The starting design was a 67-residue helical minibinder, and the modelling could not place it with confidence anywhere on its target, the bacterial addiction module toxin RelE.

Target sequence: MKVIVRAKAKDDIDDLFAWIAKDNSTVAIKMVVNVHAHINRLETDGLAHMGHAGTVAGTLELVVYPYIIVYKVYERREIVIISVVHGARNR

Starting binder sequence: MSEEERDEALRRLDEPVRSKLRVLARLMAFALKLKDPKKRREARRTIREVAEDVVAEYREAVRRVRQ

This is the structural model for those sequences.
Amino acid sequence: MKVIVRAKAKDDIDDLFAWIAKDNSTVAIKMVVNVHAHINRLETDGLAHMGHAGTVAGTLELVVYPYIIVYKVYERREIVIISVVHGARNR
Amino acid sequence: MSEEERDEALRRLDEPVRSKLRVLARLMAFALKLKDPKKRREARRTIREVAEDVVAEYREAVRRVRQ
């Protein structure tokens, strides 16, 4: 599987880093590494669907508490990371 | 396990490690721009610790392939 990180998702990761780093650089660094690690895990055969069905039709959501990686799996062996959002944002 | 199968398994371990190290290099560039010396030192120390953990995890995975 090939993972493509969309520009919005890259911006989301930069934003969550900046937000957390205002209070704790250590937590911010570890969170960014953890988010990327989960994204990279999706490239492993058989793990592309480990997220649960997303709120938007056709998407999957992988929780990296308190954030959610929103992505879509395409039939051509591609995974697109659409966004990374805080889980409380859309309550 | 054949030598060729072992070599391919080892190559598959490399990309995840390289990916994590690229992320850490980007974060180091950010850390060097921090104005607060205490936060700058803490960020650098943390990045070093995470990099050491990444390398340790890689070494353990290599050991498992070679068993």

All structures and effects on binding described here were computed, and none was measured in an experiment. Every mutation was made in the binder, and each design was built from and compared with the parent sequence, meaning the best one up to that point.

Design 1 changed lysine 20 to glutamine in the binder's first helix. With the starting pose uncertain, Lys20 had no contacts that could be assigned. The modelled interface improved, and this design became the parent sequence. The binder now had a defined position on RelE, although Gln20 only grazed target Asn40. Replacing a long, positive side chain with a neutral amide may have helped, but so light a contact did not explain the gain.

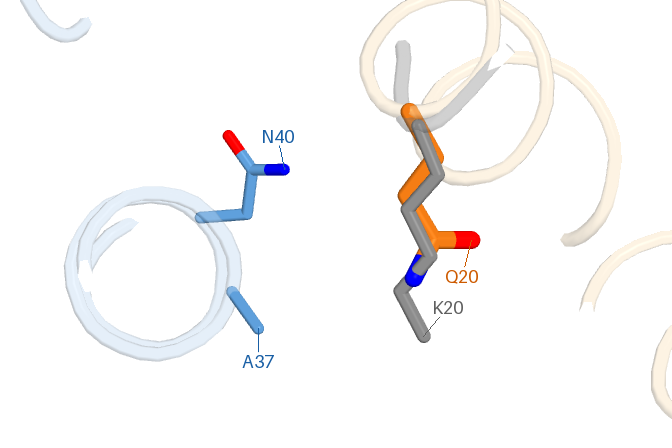
Lysine 20 to glutamine near RelE Ala37 and Asn40, with the old side chain in gray, the new one in orange and the target's residues in blue. The close-ups each come from a single predicted structure, whose polar contacts are dashed; only those that persist from model to model count as bonds in the text.

Design 2 changed threonine 46 to isoleucine in the second helix. Thr46 had made a hydrogen bond to target Thr26 and rested against RelE's Thr26, Ile29 and Lys30. Predicted affinity decreased, and the mutation was dropped. The variant could no longer be placed reliably. Isoleucine keeps threonine's branched shape but has an ethyl group in place of the hydroxyl, so the lost hydrogen bonding, the added bulk or both were plausible causes.

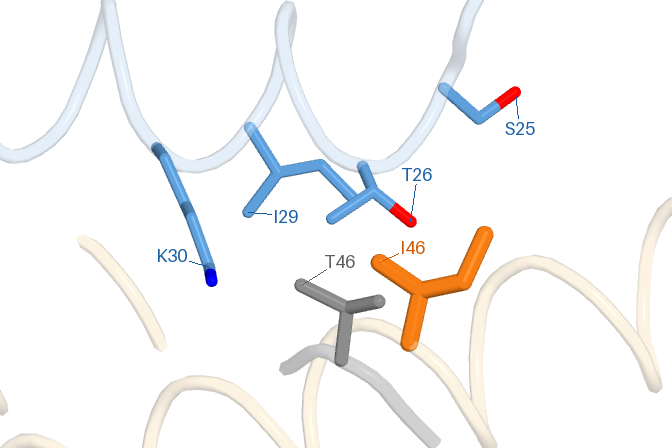
Threonine 46 to isoleucine, with RelE Ser25, Thr26, Ile29 and Lys30.

Design 3 combined valine 23 to leucine in the first helix with isoleucine 47 to valine in the second. Val23 had touched target His36, and Ile47 had touched target Ile29. The pair was predicted to strengthen binding, and both mutations joined Gln20 in the parent sequence. Leu23 kept the contact with target His36 and also reached RelE's Val32 and Val33, while the smaller Val47 still met target Ile29. Better coverage of hydrophobic surface by the longer leucine was a reasonable explanation, though neither mutation was tested alone.

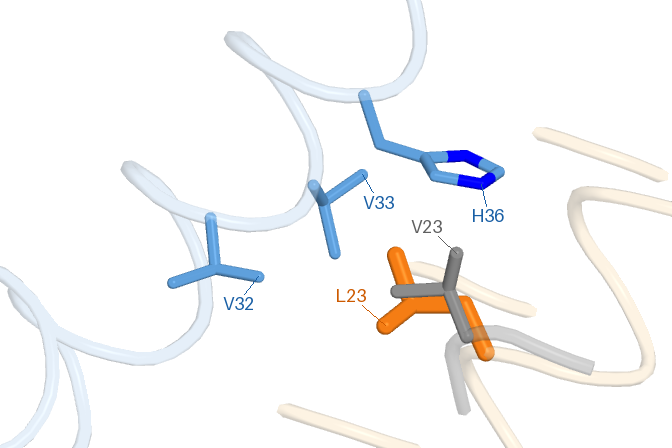
Valine 23 to leucine, with RelE Val32, Val33 and His36.

Design 4 paired proline 16 to tryptophan with arginine 44 to alanine. Pro16, in the first helix, had only brushed target Asn40, and Arg44, in the second, had no lasting contact with RelE. The modelled interface deteriorated, so neither mutation was kept. Trp16 lay more fully against target Asn40, and Ala44 found no partner. These contacts did not account for the decline, which could have come from either change.

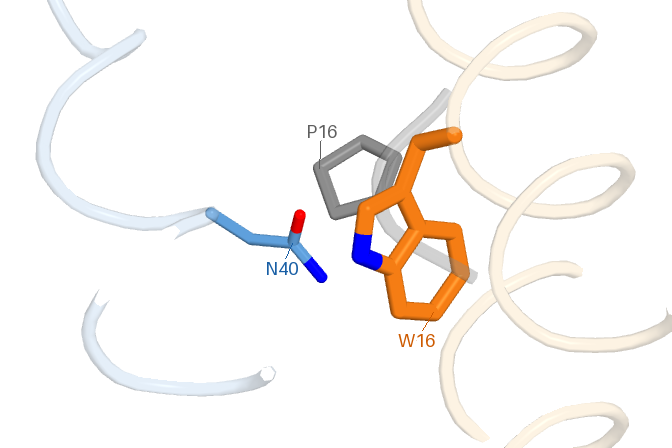
Proline 16 to tryptophan in design 4, beside RelE Asn40.

Design 5 changed proline 16 to tryptophan alone, again replacing a residue that had just skimmed target Asn40. This was predicted to weaken binding, and the parent sequence stood. The indole ring again leaned on target Asn40, so the tryptophan was unfavorable even with Arg44 present. Proline's constrained backbone may have suited this part of the binder, or a large ring may have gained little from covering a polar amide.

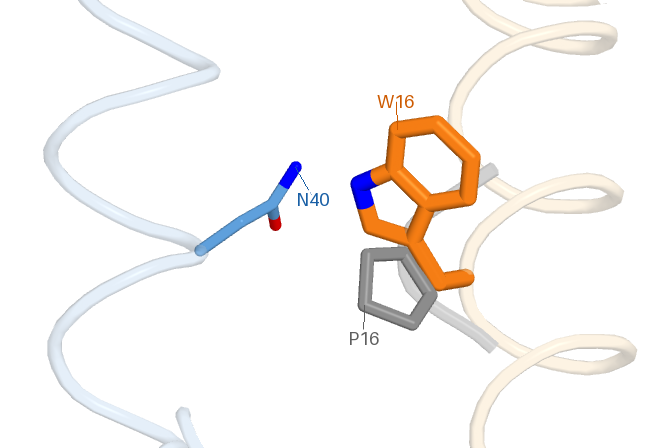
Proline 16 to tryptophan as a single mutation, beside RelE Asn40.

In design 6 the mutation was serine 19 to alanine, which removed a first-helix hydroxyl that had been hydrogen bonded to target His36. Predicted affinity decreased, and the serine stayed. Ala19 made no persistent contact with RelE. A methyl side chain cannot form a hydrogen bond, and in this parent sequence, at least, that bond seemed to help hold the interface.

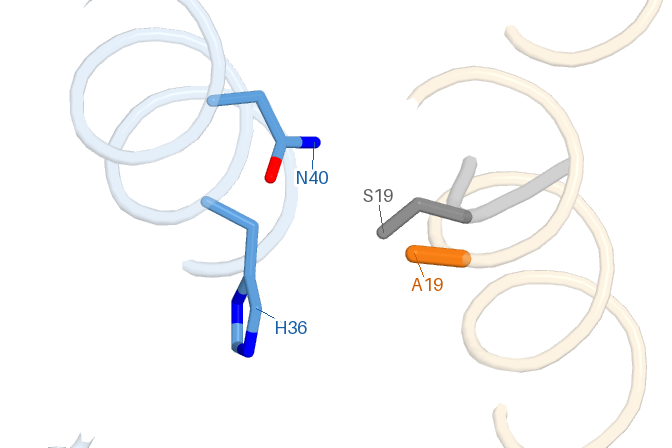
Serine 19 to alanine, with RelE His36 and Asn40.

Design 7 changed serine 19 to lysine and leucine 23 to phenylalanine, one helical turn apart. Ser19 had bonded to target His36, and Leu23 had nestled against RelE's Val32, Val33 and His36. The modelled interface deteriorated sharply, and both mutations were discarded. No dependable pose remained from which to read new contacts. Two larger side chains, one charged and one with a rigid ring, may have crowded the surface around target His36, but their effects could not be separated.

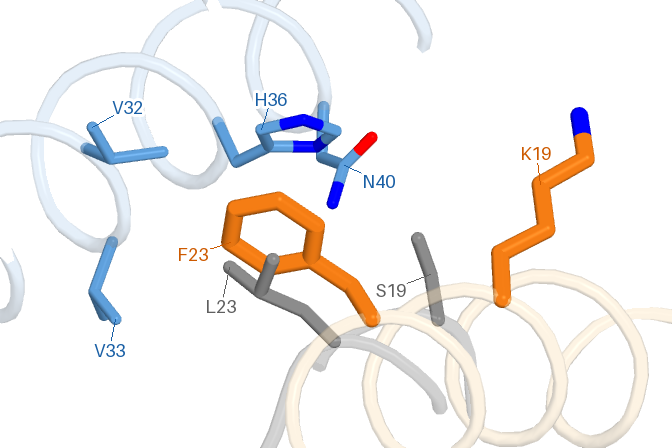
Leucine 23 to phenylalanine and serine 19 to lysine, with RelE Val32, Val33, His36 and Asn40.

Design 8 changed phenylalanine 30 to histidine, farther along the first helix, where Phe30 had sat against target Phe17. The mutation was predicted to weaken binding and was not carried forward. His30 still touched target Phe17, so the difference probably lay in the quality of the contact. An imidazole is smaller and more polar than a phenyl ring, offering less hydrophobic surface and costing more to remove from water.

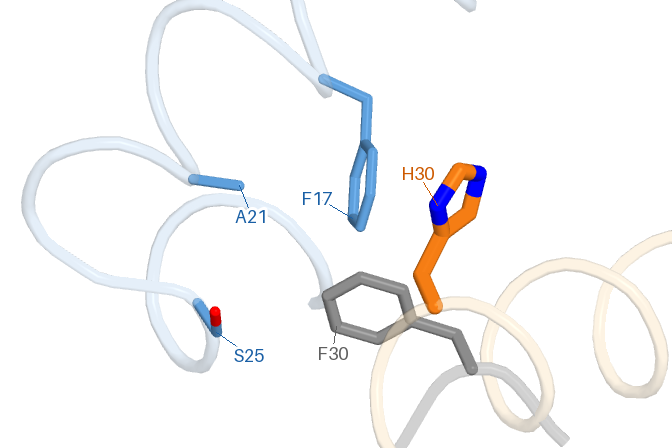
Phenylalanine 30 to histidine, with RelE Phe17, Ala21 and Ser25.

Design 9 combined leucine 27 to proline with glutamate 42 to aspartate. Leu27, in the first helix, had bridged RelE's Phe17 and Ile29, whereas Glu42, in the second, had made only glancing contact with target Thr26. Predicted affinity decreased steeply, leaving the parent sequence unchanged. The binder's placement became uncertain. Proline lacks the backbone amide hydrogen needed within a helix, so it may have distorted the helix as well as removing leucine's contacts. A contribution from the shorter Asp42 could not be excluded.

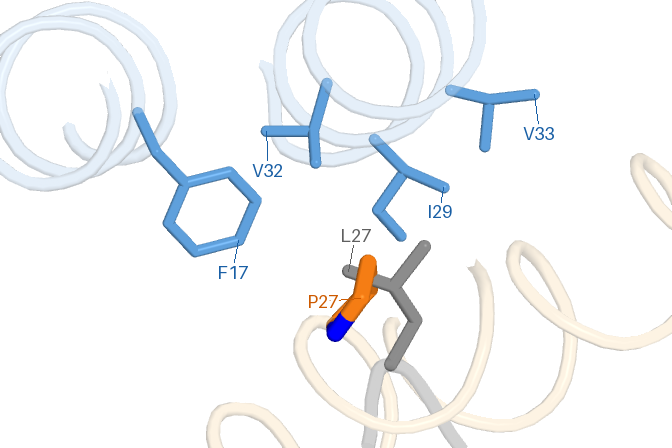
Leucine 27 to proline, with RelE Phe17, Ile29, Val32 and Val33.

Design 10 carried phenylalanine 30 to histidine together with glutamate 42 to leucine. Phe30 had contacted target Phe17, and Glu42 had scarcely reached target Thr26. The combination was predicted to weaken binding greatly and was set aside. It gave no trustworthy pose. Because His30 alone had cost less and had kept a pose, Leu42 appeared to add to the damage in this background, perhaps by putting a hydrophobic group where a polar one was better suited.

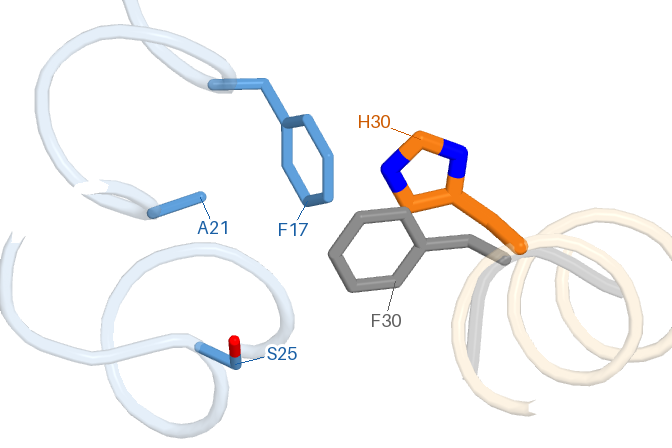
Phenylalanine 30 to histidine, with the variant laid onto the parent sequence's pose beside RelE Phe17, Ala21 and Ser25.

Design 11 changed phenylalanine 30 to methionine and threonine 46 to leucine. Phe30 had met target Phe17, while Thr46 had hydrogen bonded to target Thr26 and fitted against RelE's Thr26, Ile29 and Lys30. The modelled interface deteriorated, and the parent sequence was retained.

The binder had shifted on the target. Met30 touched RelE's Asp14, Phe17 and Val32, and Leu46 touched RelE's Ser25, Thr26 and Ile29 without the hydrogen bond. Elsewhere in the binder, Leu27 traded target Phe17 for target Val32, Leu34 picked up target Ala21, and Val50 lost target Val33. The new contacts apparently did not make up for losing an aromatic ring and a hydroxyl, although the cost could not be assigned to either mutation.

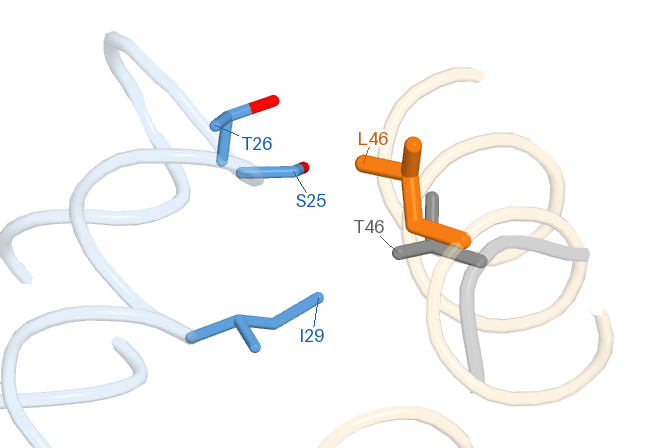
Threonine 46 to leucine, with the old binder laid onto the new pose beside RelE Ser25, Thr26 and Ile29.

Design 12 changed glutamate 4 to alanine and phenylalanine 30 to tryptophan. Glu4, near the start of the first helix, had no regular partner on RelE, and Phe30 had lain against target Phe17. Predicted affinity increased greatly, and both mutations entered the parent sequence.

Ala4 made no lasting contact, but Trp30 spread across RelE's Phe17, Ala21, Ser25 and Ile29. Target Val32 was now contacted by the binder's Leu27 instead of its Leu23. The contacts suggested that the broad, flat indole covered this largely hydrophobic patch more fully than phenylalanine, the more polar histidine or the flexible methionine had. Ala4 might also have helped, for example by favoring the helix, and no design separated the two mutations.

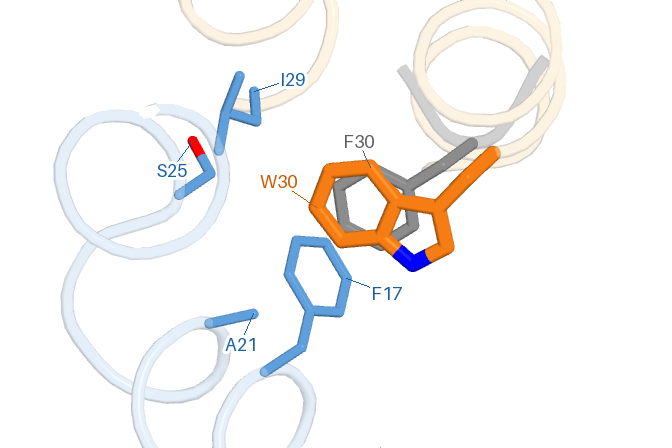
Phenylalanine 30 to tryptophan, with RelE Phe17, Ala21, Ser25 and Ile29.

Design 13 changed serine 19 to alanine in the new parent sequence, where Ser19 had still been hydrogen bonded to target His36. Predicted affinity was essentially unchanged, and the mutation was not adopted. Ala19 lost the bond and only grazed target Asn40. The same mutation had been costly in design 6, so the improved interface may have depended less on this one polar contact.

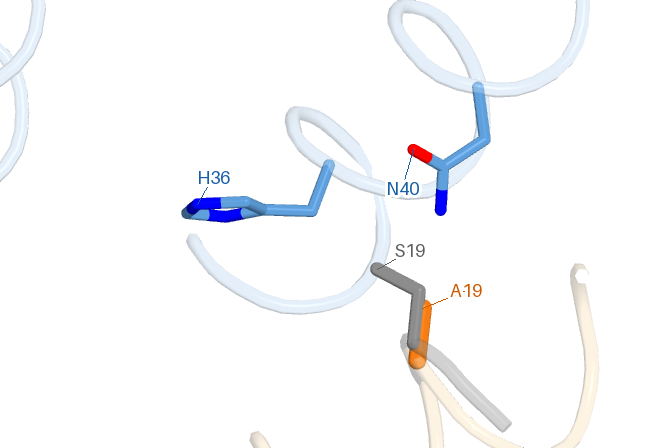
Serine 19 to alanine in design 13, with RelE His36 and Asn40.

Design 14 combined arginine 12 to glutamate with serine 19 to alanine. Arg12, in the first helix, had formed a salt bridge with Asp45 in a loop of RelE, and Ser19 had bonded to target His36. The modelled interface held about level, and the parent sequence stayed in place. Glu12 had no stable contact with the target, while Ala19 lightly touched target Asn40. Both polar links seemed dispensable here, possibly because water could satisfy the freed groups about as well.

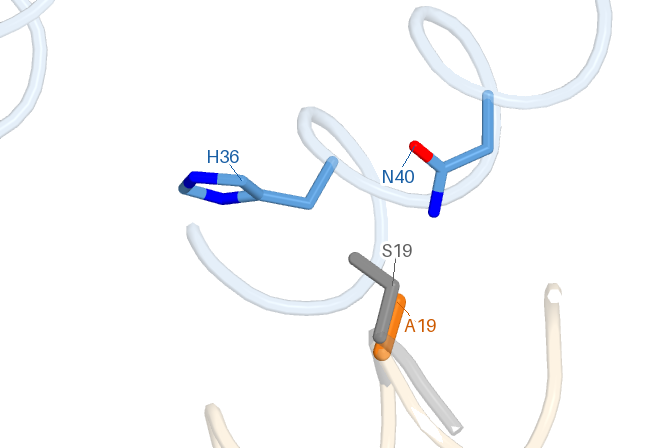
Serine 19 to alanine in design 14, with RelE His36 and Asn40.

Design 15 paired proline 16 to tryptophan with threonine 46 to serine. Pro16 had made marginal contact with target Asn40, and Thr46 had held its hydrogen bond to target Thr26 while lying against RelE's Thr26, Ile29 and Lys30. The pair was predicted to weaken binding, and neither was kept.

Ser46 preserved the bond and the contact with target Thr26 but, lacking threonine's methyl group, no longer reached RelE's Ile29 or Lys30. Trp16 merely brushed RelE's Ala37 and Asn40. The binder's Ser19 gained a hydrogen bond to target Asn40, and its Gln20 gained one to target His36 along with a contact to target Ala37. The thinner packing at position 46 may have mattered, but Trp16 had been unfavorable before and could have caused the decline itself.

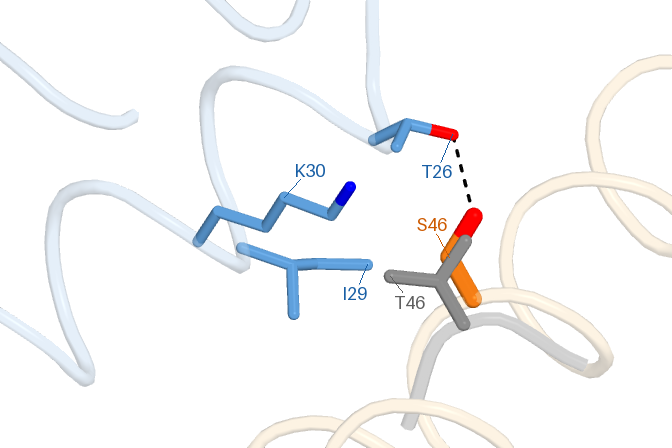
Threonine 46 to serine, with RelE Thr26, Ile29 and Lys30.

Design 16 changed only proline 16 to tryptophan, where Pro16 had just reached target Asn40. Predicted affinity decreased, so the proline remained. Trp16 again skimmed RelE's Ala37 and Asn40, and the binder's Ser19 and Gln20 gained the same contacts as in design 15. Thr46, though unmutated, lost its contact with target Lys30. The bulky ring may have nudged the binder into a poorer fit despite the added hydrogen bonds. Since Trp16 was enough to cause a decline, the effect of Ser46 remained unresolved.

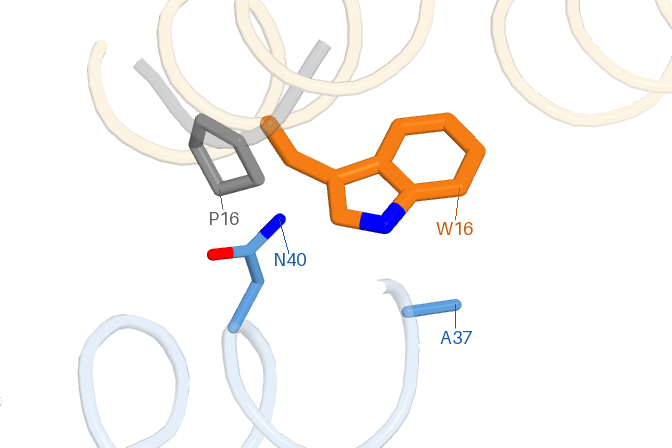
Proline 16 to tryptophan, with RelE Ala37 and Asn40.

Design 17 changed arginine 12 to glutamate alone, reversing the charge of the residue that had paired with target Asp45. The mutation was predicted to leave binding about the same, and the parent sequence was kept. Glu12 made no persistent contact with RelE. As in design 14, the salt bridge appeared to contribute little, which is common for ion pairs on a protein's surface.

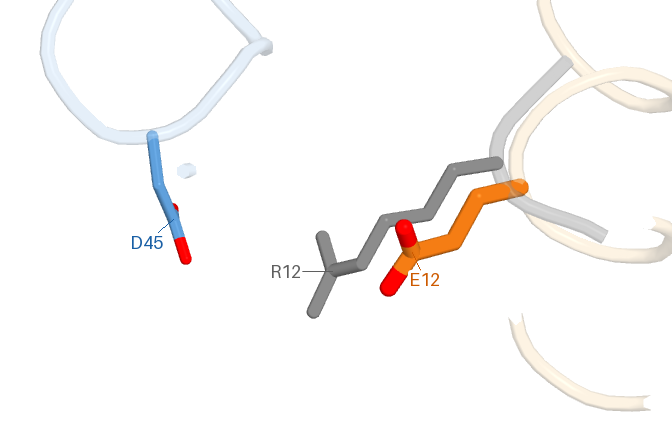
Arginine 12 to glutamate, with RelE Asp45.

The best sequence overall was design 12, which carried lysine 20 to glutamine, valine 23 to leucine, isoleucine 47 to valine, glutamate 4 to alanine and phenylalanine 30 to tryptophan. Its modelled interface was confidently placed and greatly improved over the start.

Final binder sequence: MSEAERDEALRRLDEPVRSQLRLLARLMAWALKLKDPKKRREARRTVREVAEDVVAEYREAVRRVRQ

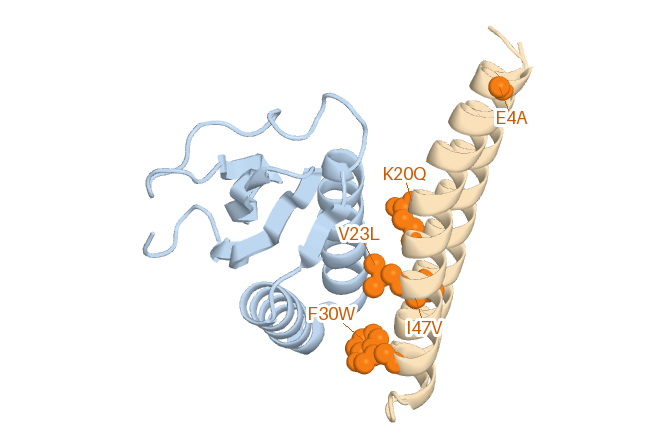
The whole final complex, with RelE in pale blue, the binder in pale orange and the side chains that differ from the start as orange spheres.

The predictions favored a binder that laid hydrophobic side chains from two helices across a helical face of RelE. On the first helix, that meant a large aromatic at position 30, with tryptophan covering RelE's Phe17, Ala21, Ser25 and Ile29. It also meant medium-sized aliphatic residues, with Leu27 on RelE's Phe17 and Val32, and Leu23 on RelE's Val33 and His36. On the second helix, position 46 was best served by threonine, which could both hydrogen bond to target Thr26 and fit against RelE's Ile29 and Lys30. Around it, Val47 met target Ile29, Val50 met target Val33, and Glu42 formed a hydrogen bond to target Thr26 in the final model.

Toward the more polar end of the site, the predictions preferred glutamine to lysine at binder position 20, whereas the links made by Arg12 and Ser19 could be lost from the best design at little predicted cost. They disfavored tryptophan at 16, histidine at 30 and isoleucine at 46, each tested alone, as well as methionine at 30 with leucine at 46. The largest predicted losses came from lysine at 19 with phenylalanine at 23, proline at 27 with aspartate at 42, and histidine at 30 with leucine at 42, all pairs that altered one of the first helix's main hydrophobic contacts.